Client: What stands out at this site on the single-stranded DNA-binding protein from Magnetobacterium?

Consultant: A phenylalanine in a loop, beside a sheet with several nonpolar side chains. Our 75-residue helical minibinder reaches both. Nothing here has been tested at the bench; the structures and all effects on binding are a model's predictions.

Client: The target sequence is: MYNRVTLAGYITHPPDFRLVDDDKSVVTLRLAVNSFEEVLFIDVVAFDKQAESCHKYLDKGSPILVEGRLKESTWEYEGQKKTKVQCIASKVVFLPRSGAKPELEEPF

And the starting binder is: MSDERAIRQLRFARNMFLAARRLYEESGGEEITEELFRSFKAMVKRYARELVRRVKDPSPEALELYRELLEEVDQ

Here is the predicted structure of the unmutated complex.
């Protein structure tokens, strides 16, 4: 029973921040992780104070270092089961920018 | 793996490493823990080595970036 992941990359879109109820908040970050000839795109989910900080300080192209766990989410869309793997962040580290614009590689 | 792609990824890895090191040193381990920084440092070394290994005939530029990164990580 061990589920830990460390990811480093750049977010591809502005943070998707939402209030869930009175005092709870969630952010979803779309993270691009260069992996040699490929690019991994994965959602990183953070809650409450971390979600608020991500919303306040991050934007498209922001570099981050993430520690968390993987979680499979399942839902139905148009009568079919859909599945994706998300990273539930325990820690999102906001890396300072180098002053040069990061290059975001898109698969298309 | 193309040489140009490896150079871009070496630069990204170096920039991220230097940013993480600066944050670690300046925050006294508050913003990024020693354990997380050590893990990230090891990953950067492994990733950089594999990037160069995957290039059939690496250019002098790619090799120079690789050596610079290893030196910075080993400081």
């Amino acid at each position: 029973m061990y589920n830990r992941v460390t990811l480093a990359g750049y977010i591809t879109h502005p943070p998707d921040f939402r209030l869930v109820d009175d005092d709870k908040s969630v952010v979803t970050l779309r993270l691009a992780v260069n992996s040699f000839e490929e690019v991994l795109f994965i959602d990183v989910v953070a809650f409450d104070k971390q979600a608020e900080s991500c919303h306040k300080y991050l934007d498209k192209g922001s570099p981050i270092l993430v520690e968390g766990r993987l979680k499979e989410s399942t839902w139905e869309y148009e009568g079919q089961k859909k599945t994706k793997v998300q990273c539930i962040a325990s820690k999102v580290v906001f890396l300072p920018r180098s002053g040069a614009k990061p290059e975001l590689e898109e698969p298309f | 793996m193309s040489d140009e792609r490896a150079i871009r990824q070496l630069r990204f890895a170096r920039n991220m490493f230097l940013a993480a090191r600066r944050l670690y040193e300046e925050s006294g381990g508050e913003e990024i823990t020693e354990e997380l920084f050590r893990s990230f440092k090891a990953m950067v070394k492994r990733y950089a080595r594999e990037l160069v290994r995957r290039v059939k005939d690496p250019s002098p530029e790619a090799l120079e970036l690789y050596r610079e990164l290893l030196e910075e990580v080993d400081q």

That phenylalanine is the target's F36. What happens if we change the binder's Q to L at position 9?

Consultant: The modelled interface improves. In helix 1, Q9 touches the target's N34, while leucine also reaches F36, plausibly giving the ring more nonpolar cover. The binder's Y47 shifts its hydrogen bonding from the backbone of target N34 and F36 to that of S35. This becomes the current lead.

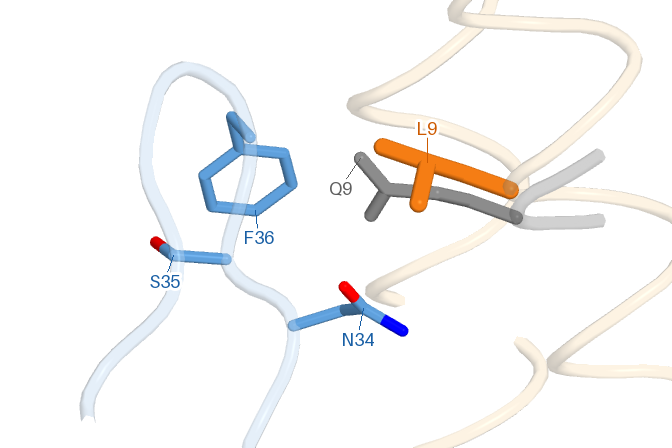
Q to L at position 9 by target N34, S35 and F36, with the old side chain gray, the new one orange and the target blue. Each close-up shows one of several predicted models, with close polar atoms joined by dashes; only those that persist from model to model count as bonds in the text.

Client: What about N to E at position 15, I to F at 32 and Y to F at 47?

Consultant: That variant comes out far behind in the prediction, with no reliable placement on the target. In the current lead, N15 touches the target's S98, the loop residue I32 meets L65, and Y47 bonds to S35's backbone. Phenylalanine lacks the hydroxyl for that bond, but any of these changes could be responsible.

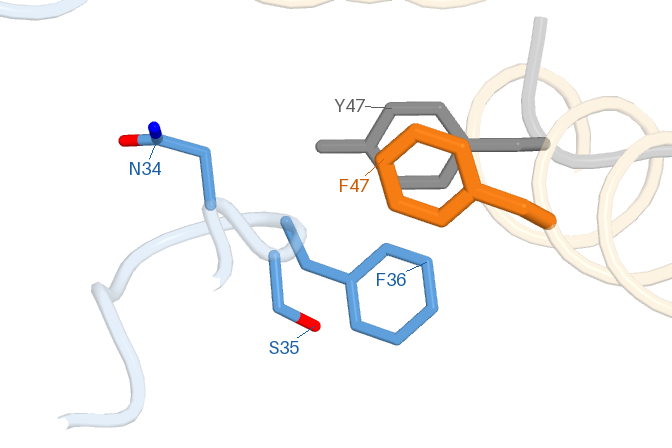
Y to F at position 47, beside target N34, S35 and F36.

Client: And N to T at position 15 alone?

Consultant: It is predicted to be neutral. Threonine only grazes the target's Y10 and S98, so asparagine's contact with S98 seems to contribute little. We keep N15.

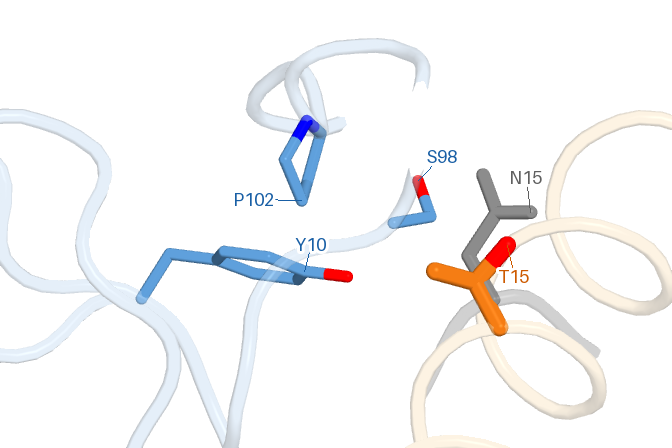
N to T at position 15, near target Y10, S98 and P102.

Client: In helix 2, how about E to D at position 50, L to Y at 51 and R to N at 54?

Consultant: The modelled interface deteriorates sharply, and the binding arrangement becomes uncertain. All the original side chains lie against the target's F36. Shortening those at 50 and 54 while enlarging the one at 51 probably spoils the cradle around its ring, though their effects cannot be separated.

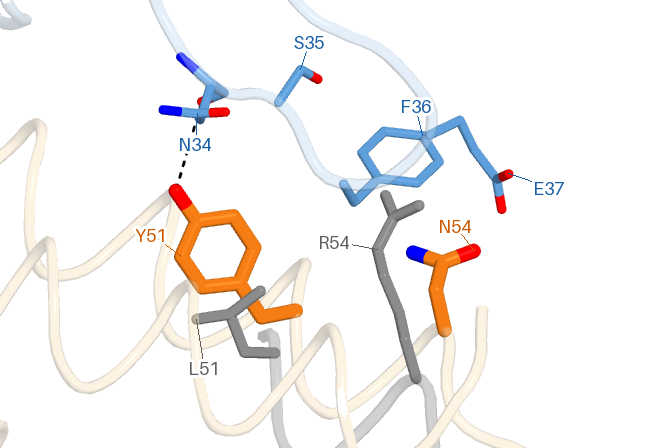
R to N at position 54 and L to Y at 51, by target residues N34 through E37.

Client: Suppose we combine L to N at position 9, T to S at 33 and S to E at 39.

Consultant: They come out level in the prediction, so the current lead stays. N9 trades leucine's packing for hydrogen bonds to the target's N34 and the backbone of S35 and F36. E39 gains a bond to target T6, and position 33 stays clear. However, the binder's R5 loses its bond to F36's backbone, and N15 leaves the target's S98. Gains and losses may cancel.

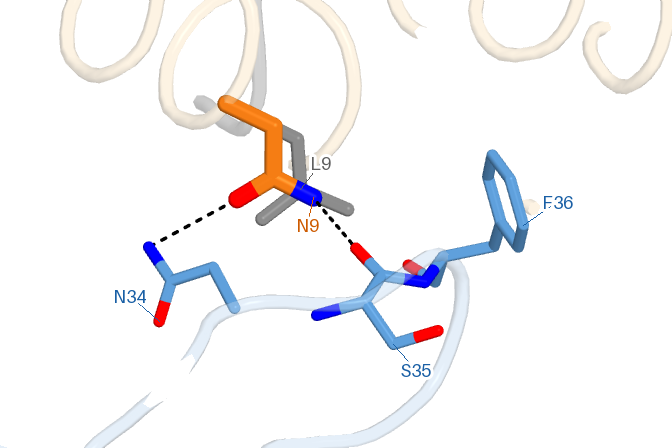
L to N at position 9, alongside target N34, S35 and F36.

Client: What does Y to E at position 66 do?

Consultant: It is predicted to be neutral and is not adopted. Neither side chain at this helix 3 position keeps contact with the target. The binder's Y47 loses its packing against target S35, at no apparent cost.

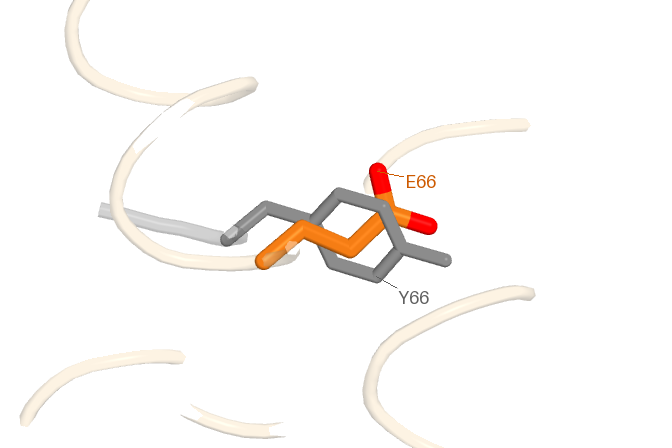
Y to E at position 66, with no target residue close enough to show.

Client: How do L to V at position 9, L to M at 23 and R to L at 54 fare?

Consultant: They are predicted to be strongly deleterious together. V9 loses the target's N34 and F36, perhaps because valine is too short. In helix 1, M23 keeps target P96 but exchanges L95 for V93, while L54 still meets F36. New contacts from binder E31's backbone to target K91, and from binder I32 to target V93, don't compensate. I suspect position 9, though it isn't isolated.

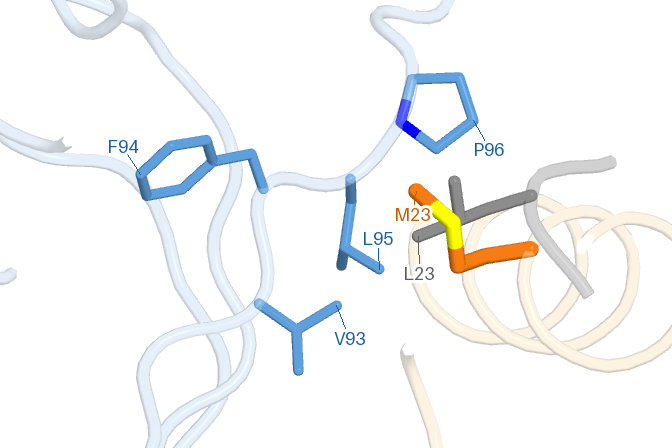
L to M at position 23, by target V93, F94, L95 and P96.

Client: And A to V at position 20 with L to E at 36?

Consultant: The pair falls far behind in the prediction, and the model cannot settle on a pose. A20 only brushes the target's L95, but the binder's L36, in helix 2, rests on target L65 and E67. Glutamate would put a charge against a nonpolar side chain and beside another acid. Valine's extra bulk could also contribute.

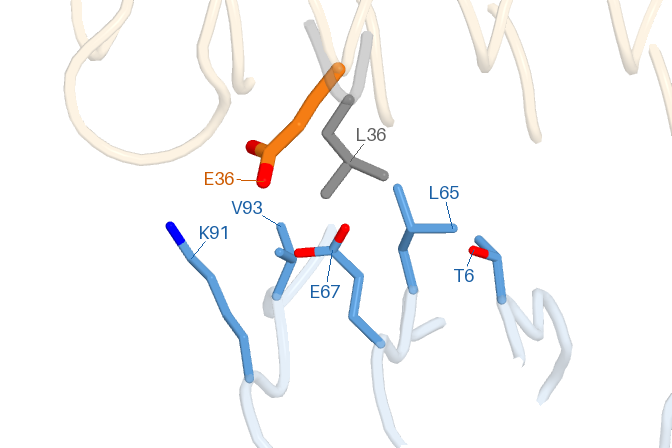
L to E at position 36, overlaid on the current lead's pose near target T6, L65, E67, K91 and V93.

Client: What about E to A at position 4?

Consultant: The modelled interface is essentially unchanged. Neither residue at this helix 1 position holds a target contact, so the charge looks dispensable. The current lead stands.

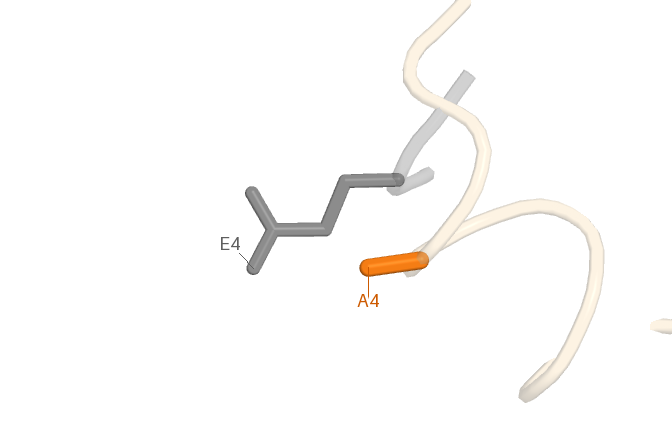
E to A at position 4, with no target residue near enough to draw.

Client: Take M to F at position 16, L to M at 36 and Y to K at 47.

Consultant: The modelled interface deteriorates badly, leaving no dependable pose. Flexible M16 fits against the target's A8, G9, Y10, P63 and L95, where a rigid ring may not. The variant also replaces the leucine on target L65 and the tyrosine on S35 and F36, so even the conservative methionine cannot be judged separately.

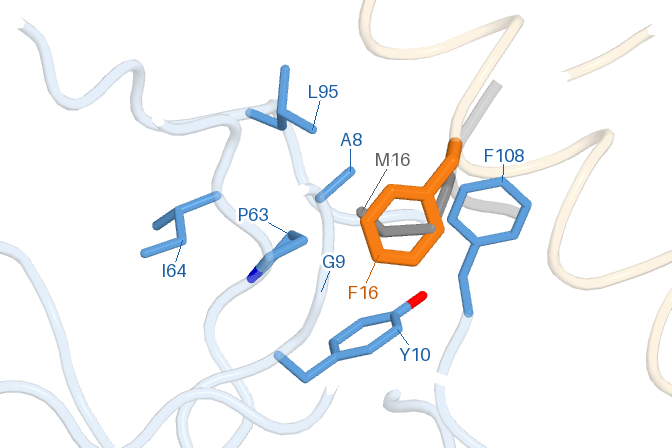
M to F at position 16, among target residues including A8, G9, Y10, P63 and L95.

Client: Within helix 1, what of R to E at position 5, L to F at 9 and F to N at 12?

Consultant: That combination is predicted to be highly deleterious. E5 loses arginine's hydrogen bonds to the backbone of target F36 and E38; glutamate cannot donate them, and this loop is already acidic. F9 keeps target N34 but misses F36, and N12 only skims Y10 and N34, where F12 lay against N34. The binder's M1 also leaves target E37, although I32 gains V93. The weakened hold on the loop likely explains the drop.

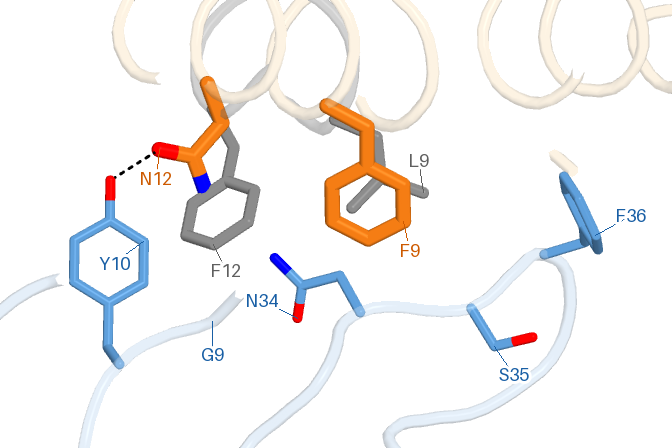
F to N at position 12 and L to F at 9, near target G9, Y10, N34, S35 and F36.

Client: How about A to N at position 19 and L to N at 36?

Consultant: This variant lands far behind in the prediction, without a trustworthy pose. The binder's A19 sits on target P96, and its L36 on L65 and E67. Both changes put polar amides against nonpolar surface, which could be costly even without a charge.

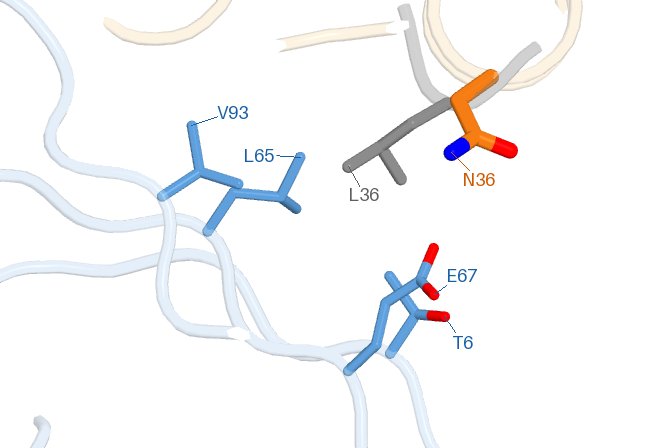
L to N at position 36, by target T6, L65, E67 and V93.

Client: And F to M at position 12, A to S at 13 and Y to E at 66?

Consultant: Together they are predicted to be beneficial, and all enter the current lead. M12 keeps phenylalanine's contact with target N34 and adds Y10, while the binder's M43 gains target T6. Positions 13 and 66 stay out of contact, and the latter change was neutral alone. Methionine's flexibility is a plausible cause, but S13 may contribute indirectly.

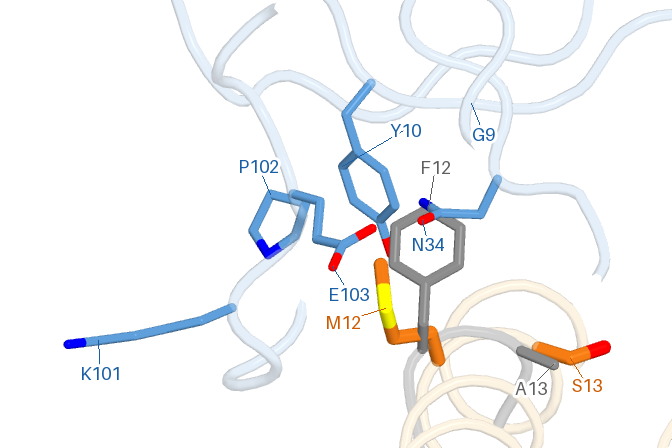
F to M at position 12 and A to S at 13, near target residues including G9, Y10 and N34.

Client: What follows from S to T at position 39 and R to D at 46?

Consultant: The variant comes out ahead in the prediction and becomes the current lead. In helix 2, T39 just reaches the target's T6, where serine had no lasting contact. Position 46 touches no target residue either way, and the binder's I32 loses target L65. These contacts don't explain the gain.

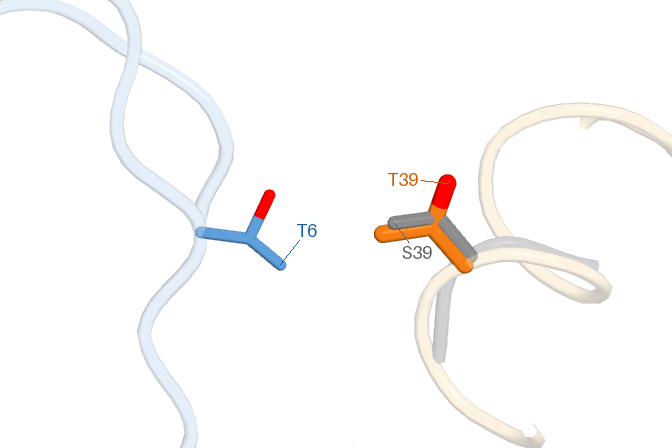
S to T at position 39, next to target T6.

Client: What about N to D at position 15, I to W at 32 and R to V at 54?

Consultant: The modelled interface deteriorates severely, and the binder's placement is unresolved. N15 has no lasting target contact by now, but I32 meets target V93 and R54 lies along F36. Tryptophan may crowd the sheet, or valine may fall short of the ring; an effect of the added charge remains possible.

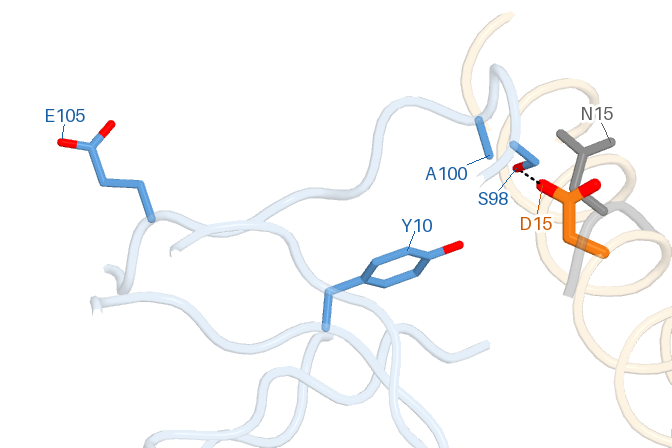
N to D at position 15, near target Y10, S98, A100 and E105.

Client: And M to Y at position 12 with L to D at 36?

Consultant: They are predicted to be very deleterious, with no convincing pose. In the current lead, M12 lies against target Y10 and P107, where tyrosine may fit poorly. Aspartate replaces leucine's packing on target L65 with an acid near E67, again a likely mismatch.

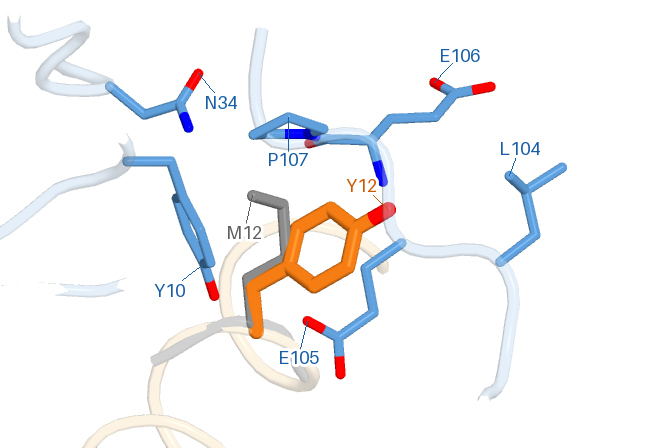
M to Y at position 12, overlaid on the current lead's pose near target residues including Y10, N34 and P107.

Client: What does R to G at position 22 do?

Consultant: It comes out about even in the prediction. This helix 1 arginine only grazes the target's P96 and R97, so losing those contacts appears cheap. We keep R22.

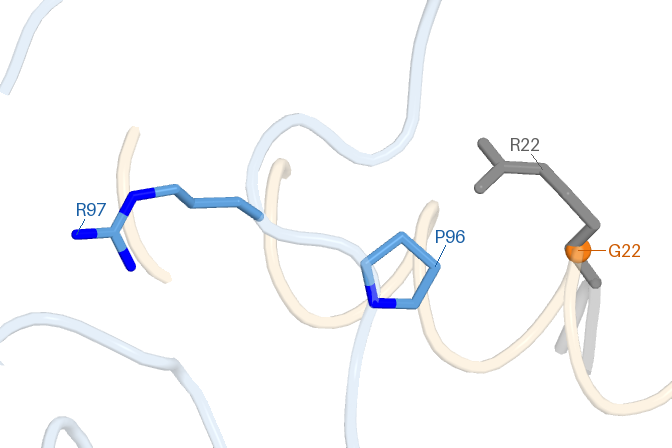
R to G at position 22, beside target P96 and R97.

Client: Which design is best overall?

Consultant: The one carrying L9, M12, S13, T39, D46 and E66. It comes out far ahead of the start in the prediction, with a confidently modelled interface.

Its sequence is: MSDERAIRLLRMSRNMFLAARRLYEESGGEEITEELFRTFKAMVKDYARELVRRVKDPSPEALELERELLEEVDQ

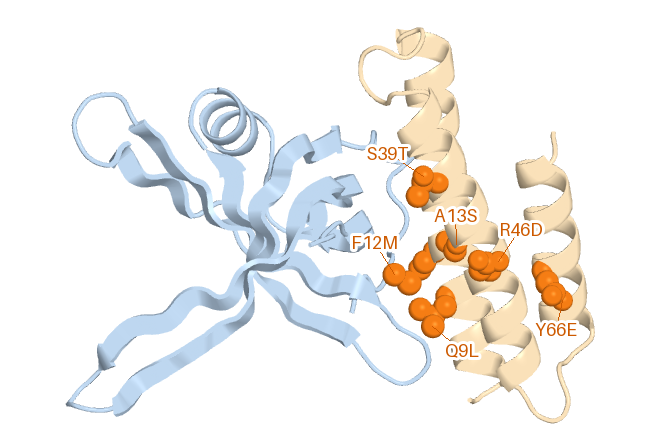
The final complex, with the target pale blue, the binder pale orange and side chains that differ from the start as orange spheres.

Client: So what does this target want from a binder?

Consultant: The predictions favor a cradle around its F36, formed by the binder's M1, Y47, E50, L51 and R54, with R5 and Y47 donating hydrogen bonds to the loop's backbone. Leucine suits position 9 beside target N34, and is the only individually demonstrated gain in the predictions, although asparagine there holds level in combination.

Across the sheet and its neighboring loop, they favor nonpolar side chains of moderate size: methionines at 12 and 16 around target Y10, I32 on V93, L36 and F40 on L65, and M43 on T6, with A19 and L23 against P96. Binder positions 4, 15, 22 and 66 each tolerate the single change tried.

The predictions argue against polar or acidic residues at binder position 36, aromatic rings at 16 or 32, an acid at 5, and shortening R54 or replacing Y47. Those warnings come from combined changes, so they mark likely risks without fixing the blame on any one residue.